A nanobody against a restriction endonuclease S subunit

A phenylalanine on one of the target's strands is the landmark of this site, with a glutamate and an arginine as its neighbours and loops and helices completing the surface. The target is restriction endonuclease subunit S from Bacillota, possibly a single domain of it, and the binder is a 116-residue nanobody. Every complex described here is a model, and every binding outcome is a prediction drawn from those models.

Target sequence: MKLTWEQRKLGDVLEEFSNKSTVEDEYTVLSSTNTGMEFRDGRVSGTSNLGYKIIEIDDLVLSPQNLWLGNININNLEKGLVSPSYKTFKLRNIDKEFFRPQLRTKKMLELYKQASVQGASVVRRNLDMDLFEQIELNIPMIEEQAKIGEYFLRLFQVLCKHKKLI

Starting nanobody: EVQLVESGGGLVQAGGSLRLSCAASGSSIEFYIVGWYRQAPGKQRVVVASINTQGRIYYSNSVKGRFTISRDNAKNTVYLQMNSLKPEDTAVYYCWLGNAFGVSYWGQGTQVTVSS

This is the structural model for those sequences.
Amino acid sequence: MKLTWEQRKLGDVLEEFSNKSTVEDEYTVLSSTNTGMEFRDGRVSGTSNLGYKIIEIDDLVLSPQNLWLGNININNLEKGLVSPSYKTFKLRNIDKEFFRPQLRTKKMLELYKQASVQGASVVRRNLDMDLFEQIELNIPMIEEQAKIGEYFLRLFQVLCKHKKLI
Amino acid sequence: EVQLVESGGGLVQAGGSLRLSCAASGSSIEFYIVGWYRQAPGKQRVVVASINTQGRIYYSNSVKGRFTISRDNAKNTVYLQMNSLKPEDTAVYYCWLGNAFGVSYWGQGTQVTVSS
Repeated sequence: MKLTWEQRKLGDVLEEFSNKSTVEDEYTVLSSTNTGMEFRDGRVSGTSNLGYKIIEIDDLVLSPQNLWLGNININNLEKGLVSPSYKTFKLRNIDKEFFRPQLRTKKMLELYKQASVQGASVVRRNLDMDLFEQIELNIPMIEEQAKIGEYFLRLFQVLCKHKKLI
Repeated sequence: EVQLVESGGGLVQAGGSLRLSCAASGSSIEFYIVGWYRQAPGKQRVVVASINTQGRIYYSNSVKGRFTISRDNAKNTVYLQMNSLKPEDTAVYYCWLGNAFGVSYWGQGTQVTVSS
């Protein structure tokens, strides 16, 4: 039996939102990096986080200026606040564990770079949202996505166990 | 299968200390972000302390200066030393391992109760 894969656009599986906090220090501050989500190192002397964006677990967070360097993550830490400089999205009709391993493949990083315009410096690029939303993925039916996502999780577990022995 | 087993919780008077331990099996903790979360009754589970894969330590403002997270890779164990405990520290404390690839493991939790 051959499963059908479809080509789908990022704009069809990501829904941008902006849910700004009106309460200082409402949740833990998080950062998105090219190696994952992390807790913000915590000395915030005299600065405000009013207007930071509230994100939930499983929300996608990216830096439009650093996306081409791999600054895109699905939040796995906790409900928290991110800087207004990030763009924040809900996942729609896509399995998060299927999608997460594909966020920073070599192919995807090149597509993000092509969707970005170089700014005032050689390392600074500005994401063009229309181009970003047109990026295409080959995606199976949702039930197959869940199976593939579970397989990726098992593979990562095996790799982490193997690296302990090396 | 990765398993996390917390121990060291209990009842303690305000101003007292407890040391939590989290023994991991099935994988090495050195390849994960390691952390302690807590959940007070009726509240969301939130981080209290973590060590990322680069060794960078985070503490929430509510515990900074009182709690110390550490790990011992040879024993595959994560610790939380909790000093100067307050009634507001009363919660179920969970050990957690995670990484950028979406792997996330939780312990069963251990109750910490701080009486005034």

Numbering runs sequentially along each chain rather than following an antibody scheme. At the start, binder Val47, Ser50 and Tyr58 gather around that phenylalanine, target Phe39, while binder Arg56 pairs with target Glu38. Binder Tyr37 and Trp96 meet target Leu77, and CDR1 and CDR3 reach the helix running through target Phe156 and Cys160. Each trial edits the current lead and is compared with it.

Trial 1. Changing tyrosine 58 to histidine in CDR2 is expected to give a stronger binder. The tyrosine lies across target Thr28, Phe39 and Arg40, whereas the smaller histidine keeps only Phe39, and binder Ser28 leaves target Lys164. Lost contacts hardly explain a gain, but later models of this design show His58 hydrogen bonding to target Asp41, so a compact polar ring may suit this spot. The edit is carried forward.

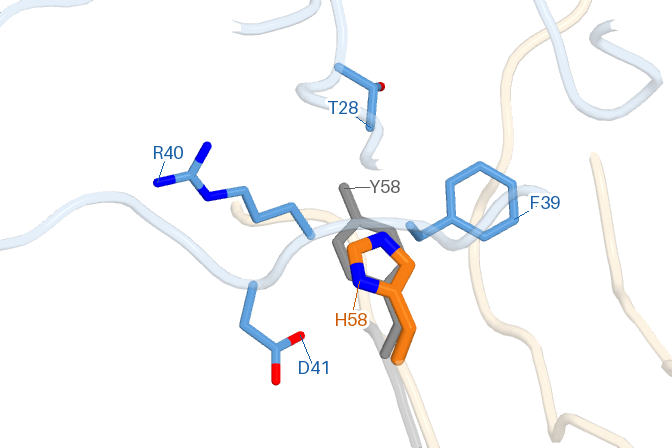
Tyrosine 58 to histidine beside target Thr28, Phe39, Arg40 and Asp41, with the old side chain in gray, the new one in orange and target residues in blue. These views use one predicted model apiece and draw its polar contacts as dashes; the discussion ignores those that don't recur across predictions.

Trial 2. With glycine 26 to phenylalanine in CDR1, predicted binding is stronger. The glycine only grazes target Gln157 and Lys161, and the phenylalanine only grazes Lys161, so the contacts offer no explanation. Replacing a glycine may restrain the start of the loop. Phe26 joins the current lead.

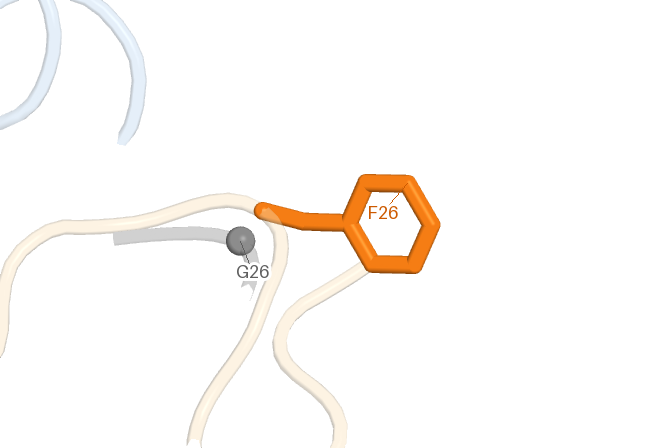
Glycine 26 to phenylalanine, with no target residue near enough to draw.

Trial 3. Arginine 56 to lysine and histidine 58 to tyrosine, both in CDR2, together leave predicted binding about the same. The lysine gives up the salt bridge to target Glu38, but also removes a positive charge from close to target Arg40. The tyrosine keeps Phe39 and loses the hydrogen bond to Asp41, while binder Ser27 gains one to the backbone of target Gln157. These changes may offset one another. Neither edit is kept.

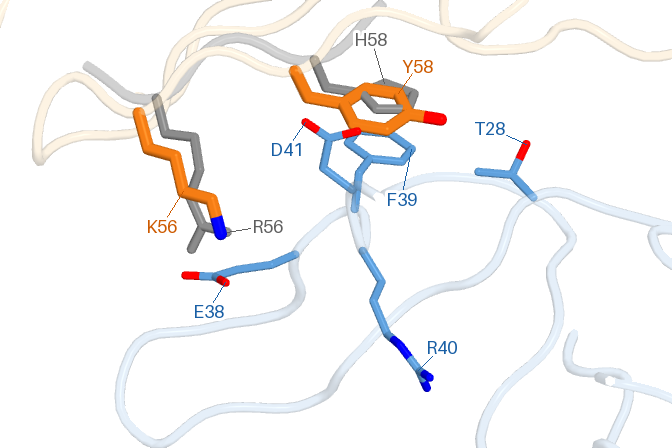
Arginine 56 to lysine and histidine 58 to tyrosine, near target Glu38, Phe39, Arg40 and Asp41.

Trial 4. Alanine 100 to serine in CDR3 makes no real difference to the modelled interaction. The alanine hydrogen bonds through its backbone to target Arg104, and the serine bonds instead to the backbone of target Thr35. It looks like an even exchange, and the current lead stands.

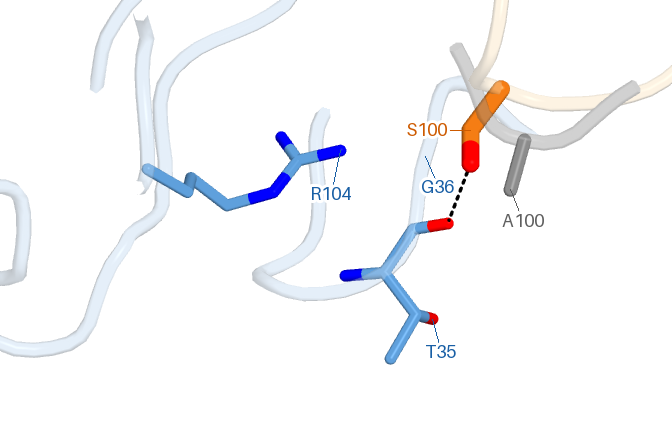
Alanine 100 to serine, with target Thr35, Gly36 and Arg104.

Trial 5. The CDR1 pair phenylalanine 26 to threonine and isoleucine 33 to glutamine is predicted to stabilize the complex. Position 26 still only brushes target Lys161. Ile33 has no lasting contact, but the glutamine's amide reaches the backbone of target Met37. In CDR3, Gly102 takes over from Asn99 in bonding to target Asn76, and Tyr105 loses its hydrogen bond to target Gln157. The new bond to Met37 is a plausible source of the gain, though the edits are not tested separately. Both are carried forward.

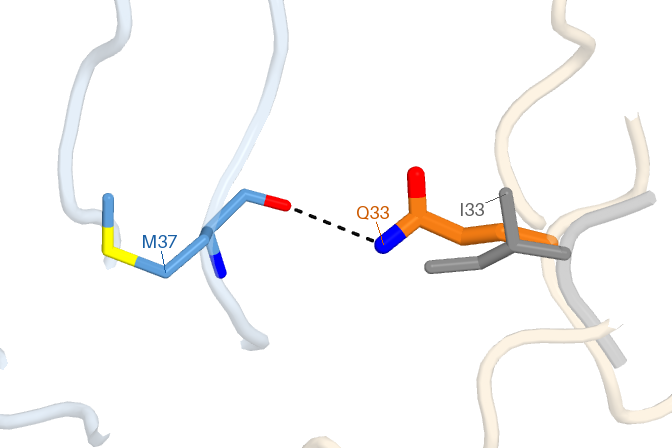
Isoleucine 33 to glutamine, next to target Met37.

Trial 6. Threonine 26 to valine in CDR1, with tryptophan 96 to isoleucine in CDR3, is expected to make a much weaker binder. The model finds no reliable placement for the nanobody, so there are no new contacts to read. Thr26 is marginal to the interface, whereas Trp96 rests against target Leu77. I suspect the loss of that broad ring, which isoleucine cannot match, but the pairing leaves this unproven. Both edits are dropped.

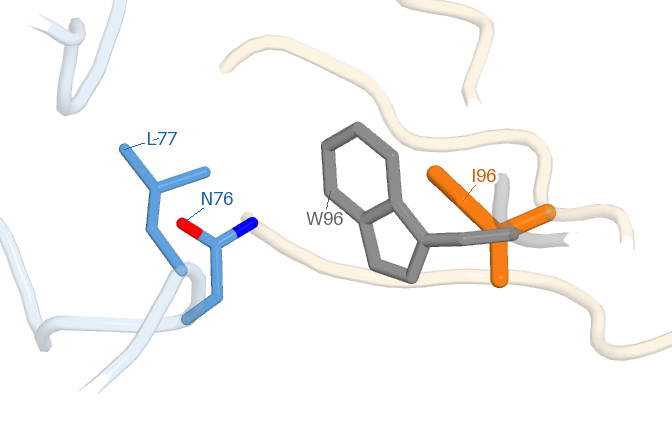
Tryptophan 96 to isoleucine, with target Asn76 and Leu77.

Trial 7. With glycine 98 to glutamine in CDR3, the modelled interaction gets far weaker. Again the nanobody has no dependable position on the target. The glycine only skims target Asn76, yet there may be no room for a side chain here, or the loop may need a backbone shape that glycine adopts most easily. Gly98 stays.

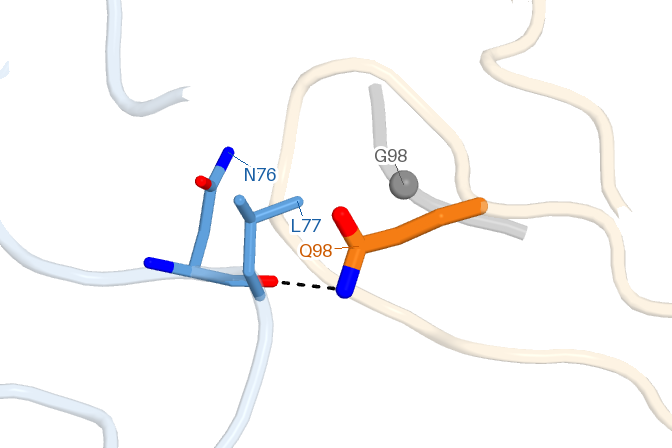
Glycine 98 to glutamine, beside target Asn76 and Leu77.

Trial 8. Threonine 26 to glycine and histidine 58 to tyrosine restore two starting residues, and predicted binding is much weaker. Position 26 remains at the fringe of target Lys161. The tyrosine spreads over target Thr28, Phe39, Arg40 and Asp41, but without histidine's hydrogen bond to Asp41. Despite some new contacts elsewhere, binder Arg56 now sits near the like charge of Arg40, binder Tyr37 lets go of target Leu77, and binder Val2 leaves target Gln157. The larger ring may shift the nanobody's seating, and the glycine may loosen CDR1. The current lead is unchanged.

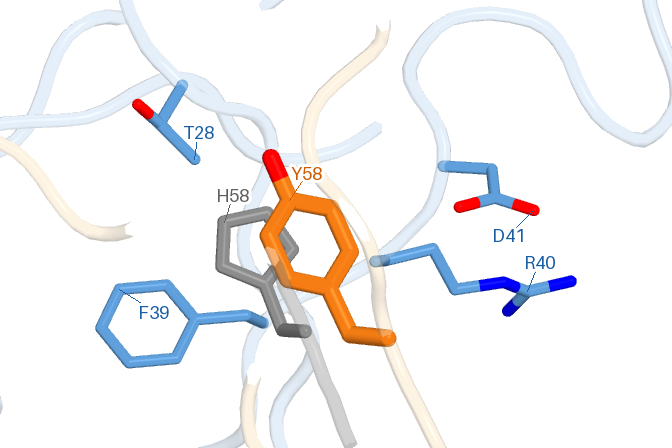
Histidine 58 to tyrosine, against target Thr28, Phe39, Arg40 and Asp41.

Trial 9. Arginine 56 to asparagine in CDR2 is predicted to leave the complex about as stable as before. The arginine forms a salt bridge with target Glu38 and a hydrogen bond to the Phe39 backbone, and the shorter asparagine keeps neither. Those bonds seem to add little overall, perhaps because solvent competes for them and target Arg40 is nearby. The edit is not adopted.

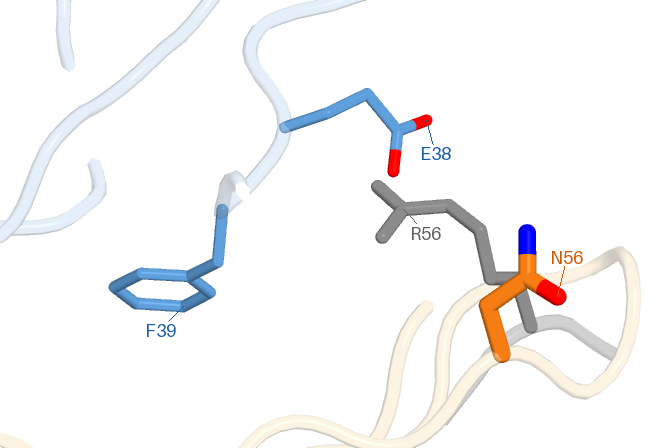
Arginine 56 to asparagine, with target Glu38 and Phe39.

Trial 10. Combining serine 50 to glycine in CDR2 with valine 103 to isoleucine in CDR3 is predicted to destabilize the complex. The glycine loses serine's contact with target Phe39, and binder Asn52 and Arg56 both lose their bonds to target Glu38. The isoleucine keeps target Leu153 but not target Arg100. Removing a side chain next to Phe39 may unsettle CDR2, although either edit could contribute. Both are set aside.

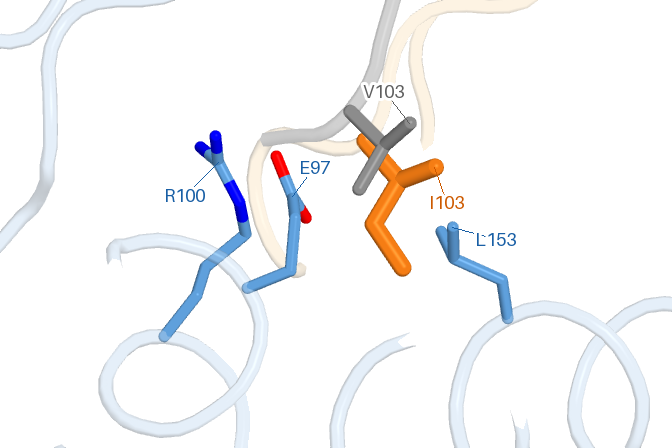
Valine 103 to isoleucine, near target Glu97, Arg100 and Leu153.

Trial 11. Alanine 100 to serine and serine 104 to asparagine, both in CDR3, are expected to give a much stronger binder. Ser100 keeps the backbone bond to target Arg104 and trades contact with target Phe156 for Thr35. Binder Ser104 bonds only to the backbone of target Asn76, while the longer asparagine also hydrogen bonds to its side chain and nestles against it. Binder Val2 gains a backbone bond to target Gln157 and contact with Cys160, and binder Tyr37 reaches target Phe39. Since Ser100 alone was neutral in an earlier lead, the pairing of asparagines is the likelier cause, though the edits may cooperate. Both enter the current lead.

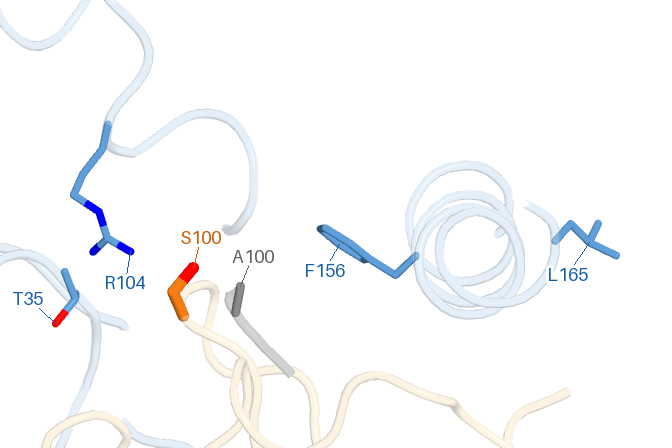
Alanine 100 to serine, with target Thr35, Arg104, Phe156 and Leu165.

Trial 12. For phenylalanine 31 to tryptophan in CDR1 plus histidine 58 to asparagine in CDR2, predicted binding is far weaker. The tryptophan adds target Cys160 to the existing contact with Lys163. The asparagine touches target Phe39, Arg40 and Asp41 and bonds to the backbone there, replacing histidine's bond to the Asp41 side chain. Meanwhile binder Val2 loses its new hold on the helix, and binder Tyr37 loses its bond to the target Leu77 backbone. The local gains appear to cost a good fit elsewhere, and neither edit is kept.

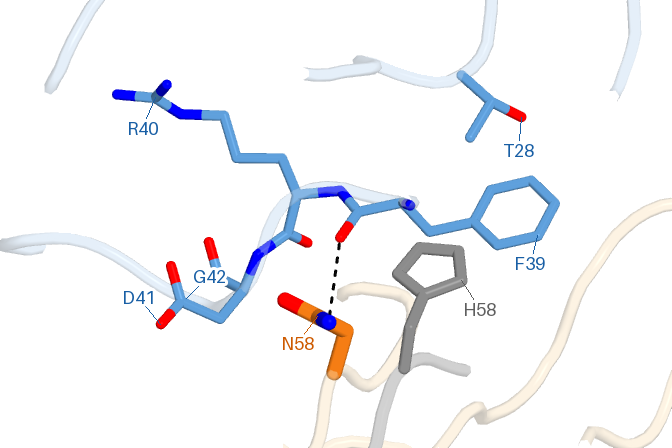
Histidine 58 to asparagine, among target Thr28, Phe39, Arg40 and Asp41.

Trial 13. The modelled interaction gets weaker with serine 28 to aspartate in CDR1 and phenylalanine 101 to leucine in CDR3. The aspartate forms a salt bridge with target Lys163, where the serine has no regular partner. The leucine retains target Arg100 and Pro101 but no longer reaches Phe156, which binder Tyr32 and Asn99 now touch. Binder Val2 slips off the helix and Ser100 leaves target Thr35. A peripheral salt bridge probably cannot repay the lost contact between aromatic rings. The current lead stands.

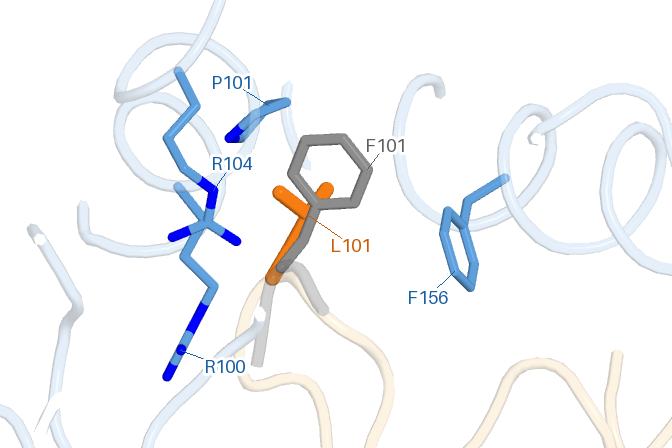
Phenylalanine 101 to leucine, with target Arg100, Pro101, Arg104 and Phe156.

Trial 14. Histidine 58 to tyrosine, this time alone, is predicted to destabilize the complex severely. The tyrosine touches target Phe39 and Arg40 but loses the hydrogen bond to Asp41. Binder Val2 leaves the helix and Tyr37 loses contact with target Leu77, though other residues pick up target Phe156 and Gln157. With trial 1, this isolates a predicted preference for histidine. The neutral result in trial 3 suggests that the preference depends on context, possibly on Arg56. His58 stays.

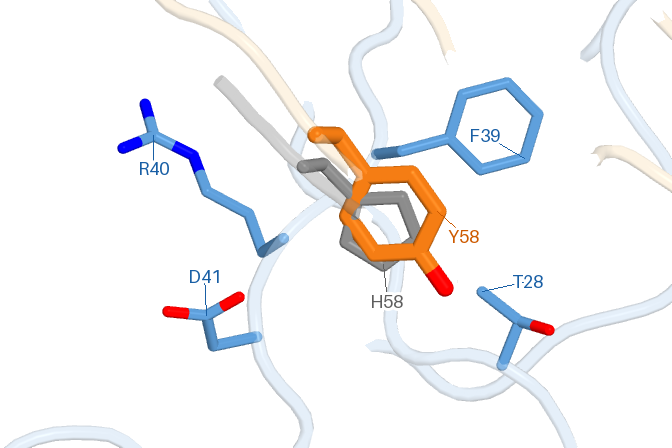
Histidine 58 to tyrosine, beside target Thr28, Phe39, Arg40 and Asp41.

Trial 15. Serine 27 to glutamine in CDR1 and valine 103 to isoleucine in CDR3 leave predicted binding essentially unchanged. The glutamine settles against target Cys160, where the serine only grazes Lys163 and Lys164. The isoleucine keeps target Leu153 and Phe156 and adds Arg100, as binder Phe101 stops leaning on that arginine. Isoleucine seems tolerated, which points tentatively to Gly50 as the problem in trial 10. Neither edit is carried forward.

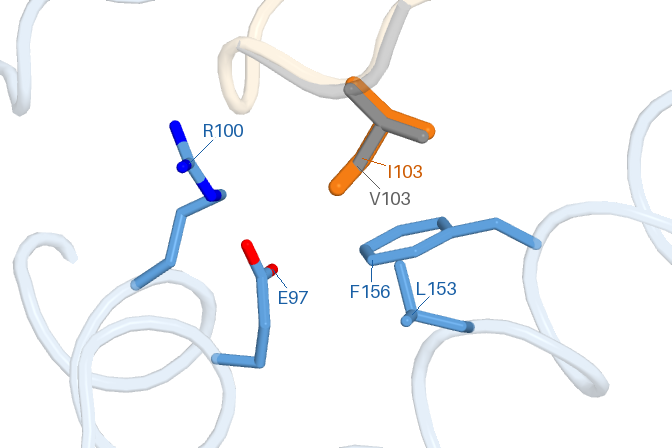
Valine 103 to isoleucine, with target Glu97, Arg100, Leu153 and Phe156.

Trial 16. After isoleucine 57 to leucine in CDR2, the modelled interaction is much as it was. The isoleucine is only just within reach of target Asp41 and the leucine makes no lasting contact, so little seems to be at stake. Ile57 remains.

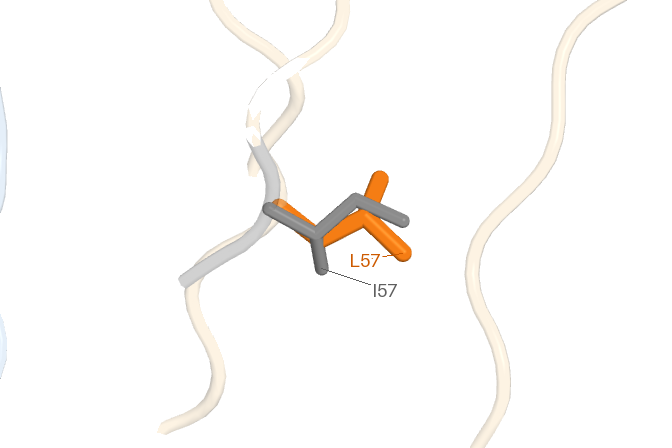
Isoleucine 57 to leucine, with no target residue close enough to show.

Trial 17. Asparagine 52 to serine in CDR2 is expected to yield a weaker binder. The serine still touches target Glu38 but loses the hydrogen bond, presumably because it is too short. Contacts along the helix also reshuffle, with binder Val2 losing target Gln157 and Cys160. Set beside trial 9, this suggests that Asn52 is a more important partner for Glu38 than Arg56. The edit is discarded.

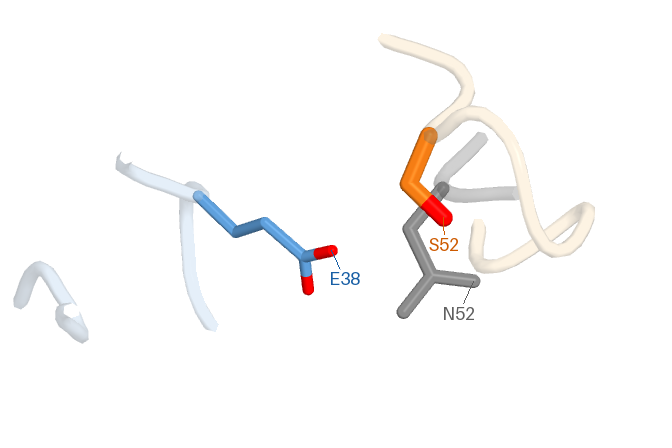
Asparagine 52 to serine, next to target Glu38.

The best design overall comes from trial 11 and differs from the start at Thr26, Gln33, His58, Ser100 and Asn104. Its interface is modelled with confidence, and its predicted binding is far stronger than the starting nanobody's.

Final nanobody: EVQLVESGGGLVQAGGSLRLSCAASTSSIEFYQVGWYRQAPGKQRVVVASINTQGRIHYSNSVKGRFTISRDNAKNTVYLQMNSLKPEDTAVYYCWLGNSFGVNYWGQGTQVTVSS

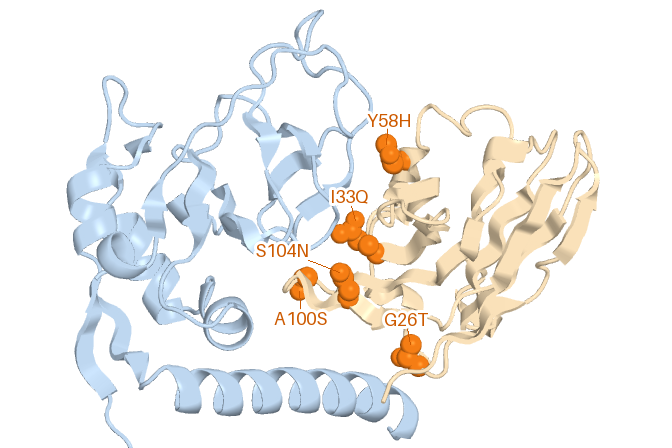
The whole final complex, with the target in pale blue, the binder in pale orange and the side chains that differ from the start as orange spheres.

The predictions favor a binder that surrounds target Phe39 closely, using Tyr37, Val47, Ser50, His58 and Trp96. Position 58 does best with histidine, which can also bond to target Asp41. They favor amide side chains of the right reach: Asn52 for target Glu38 and, on the evidence of paired edits, Gln33 for the Met37 backbone and Asn104 for Asn76. The hydrophobic patches appear to want a large ring at binder position 96 for target Leu77, an aromatic at 101 for Phe156, and valine or isoleucine at 103 for Leu153.

The predictions argue against glutamine in place of binder Gly98, serine at 52 and, in most settings, tyrosine at 58. Less certainly, they argue against glycine at 26 or 50 and against shrinking Trp96 or Phe101. Binder positions 56 and 57 look tolerant, and salt bridges show little predicted benefit. Extra local contacts deserve caution when they come with binder Tyr37 loosening from target Leu77 or binder Val2 leaving the helix, a pattern that recurs among the designs predicted to bind more weakly.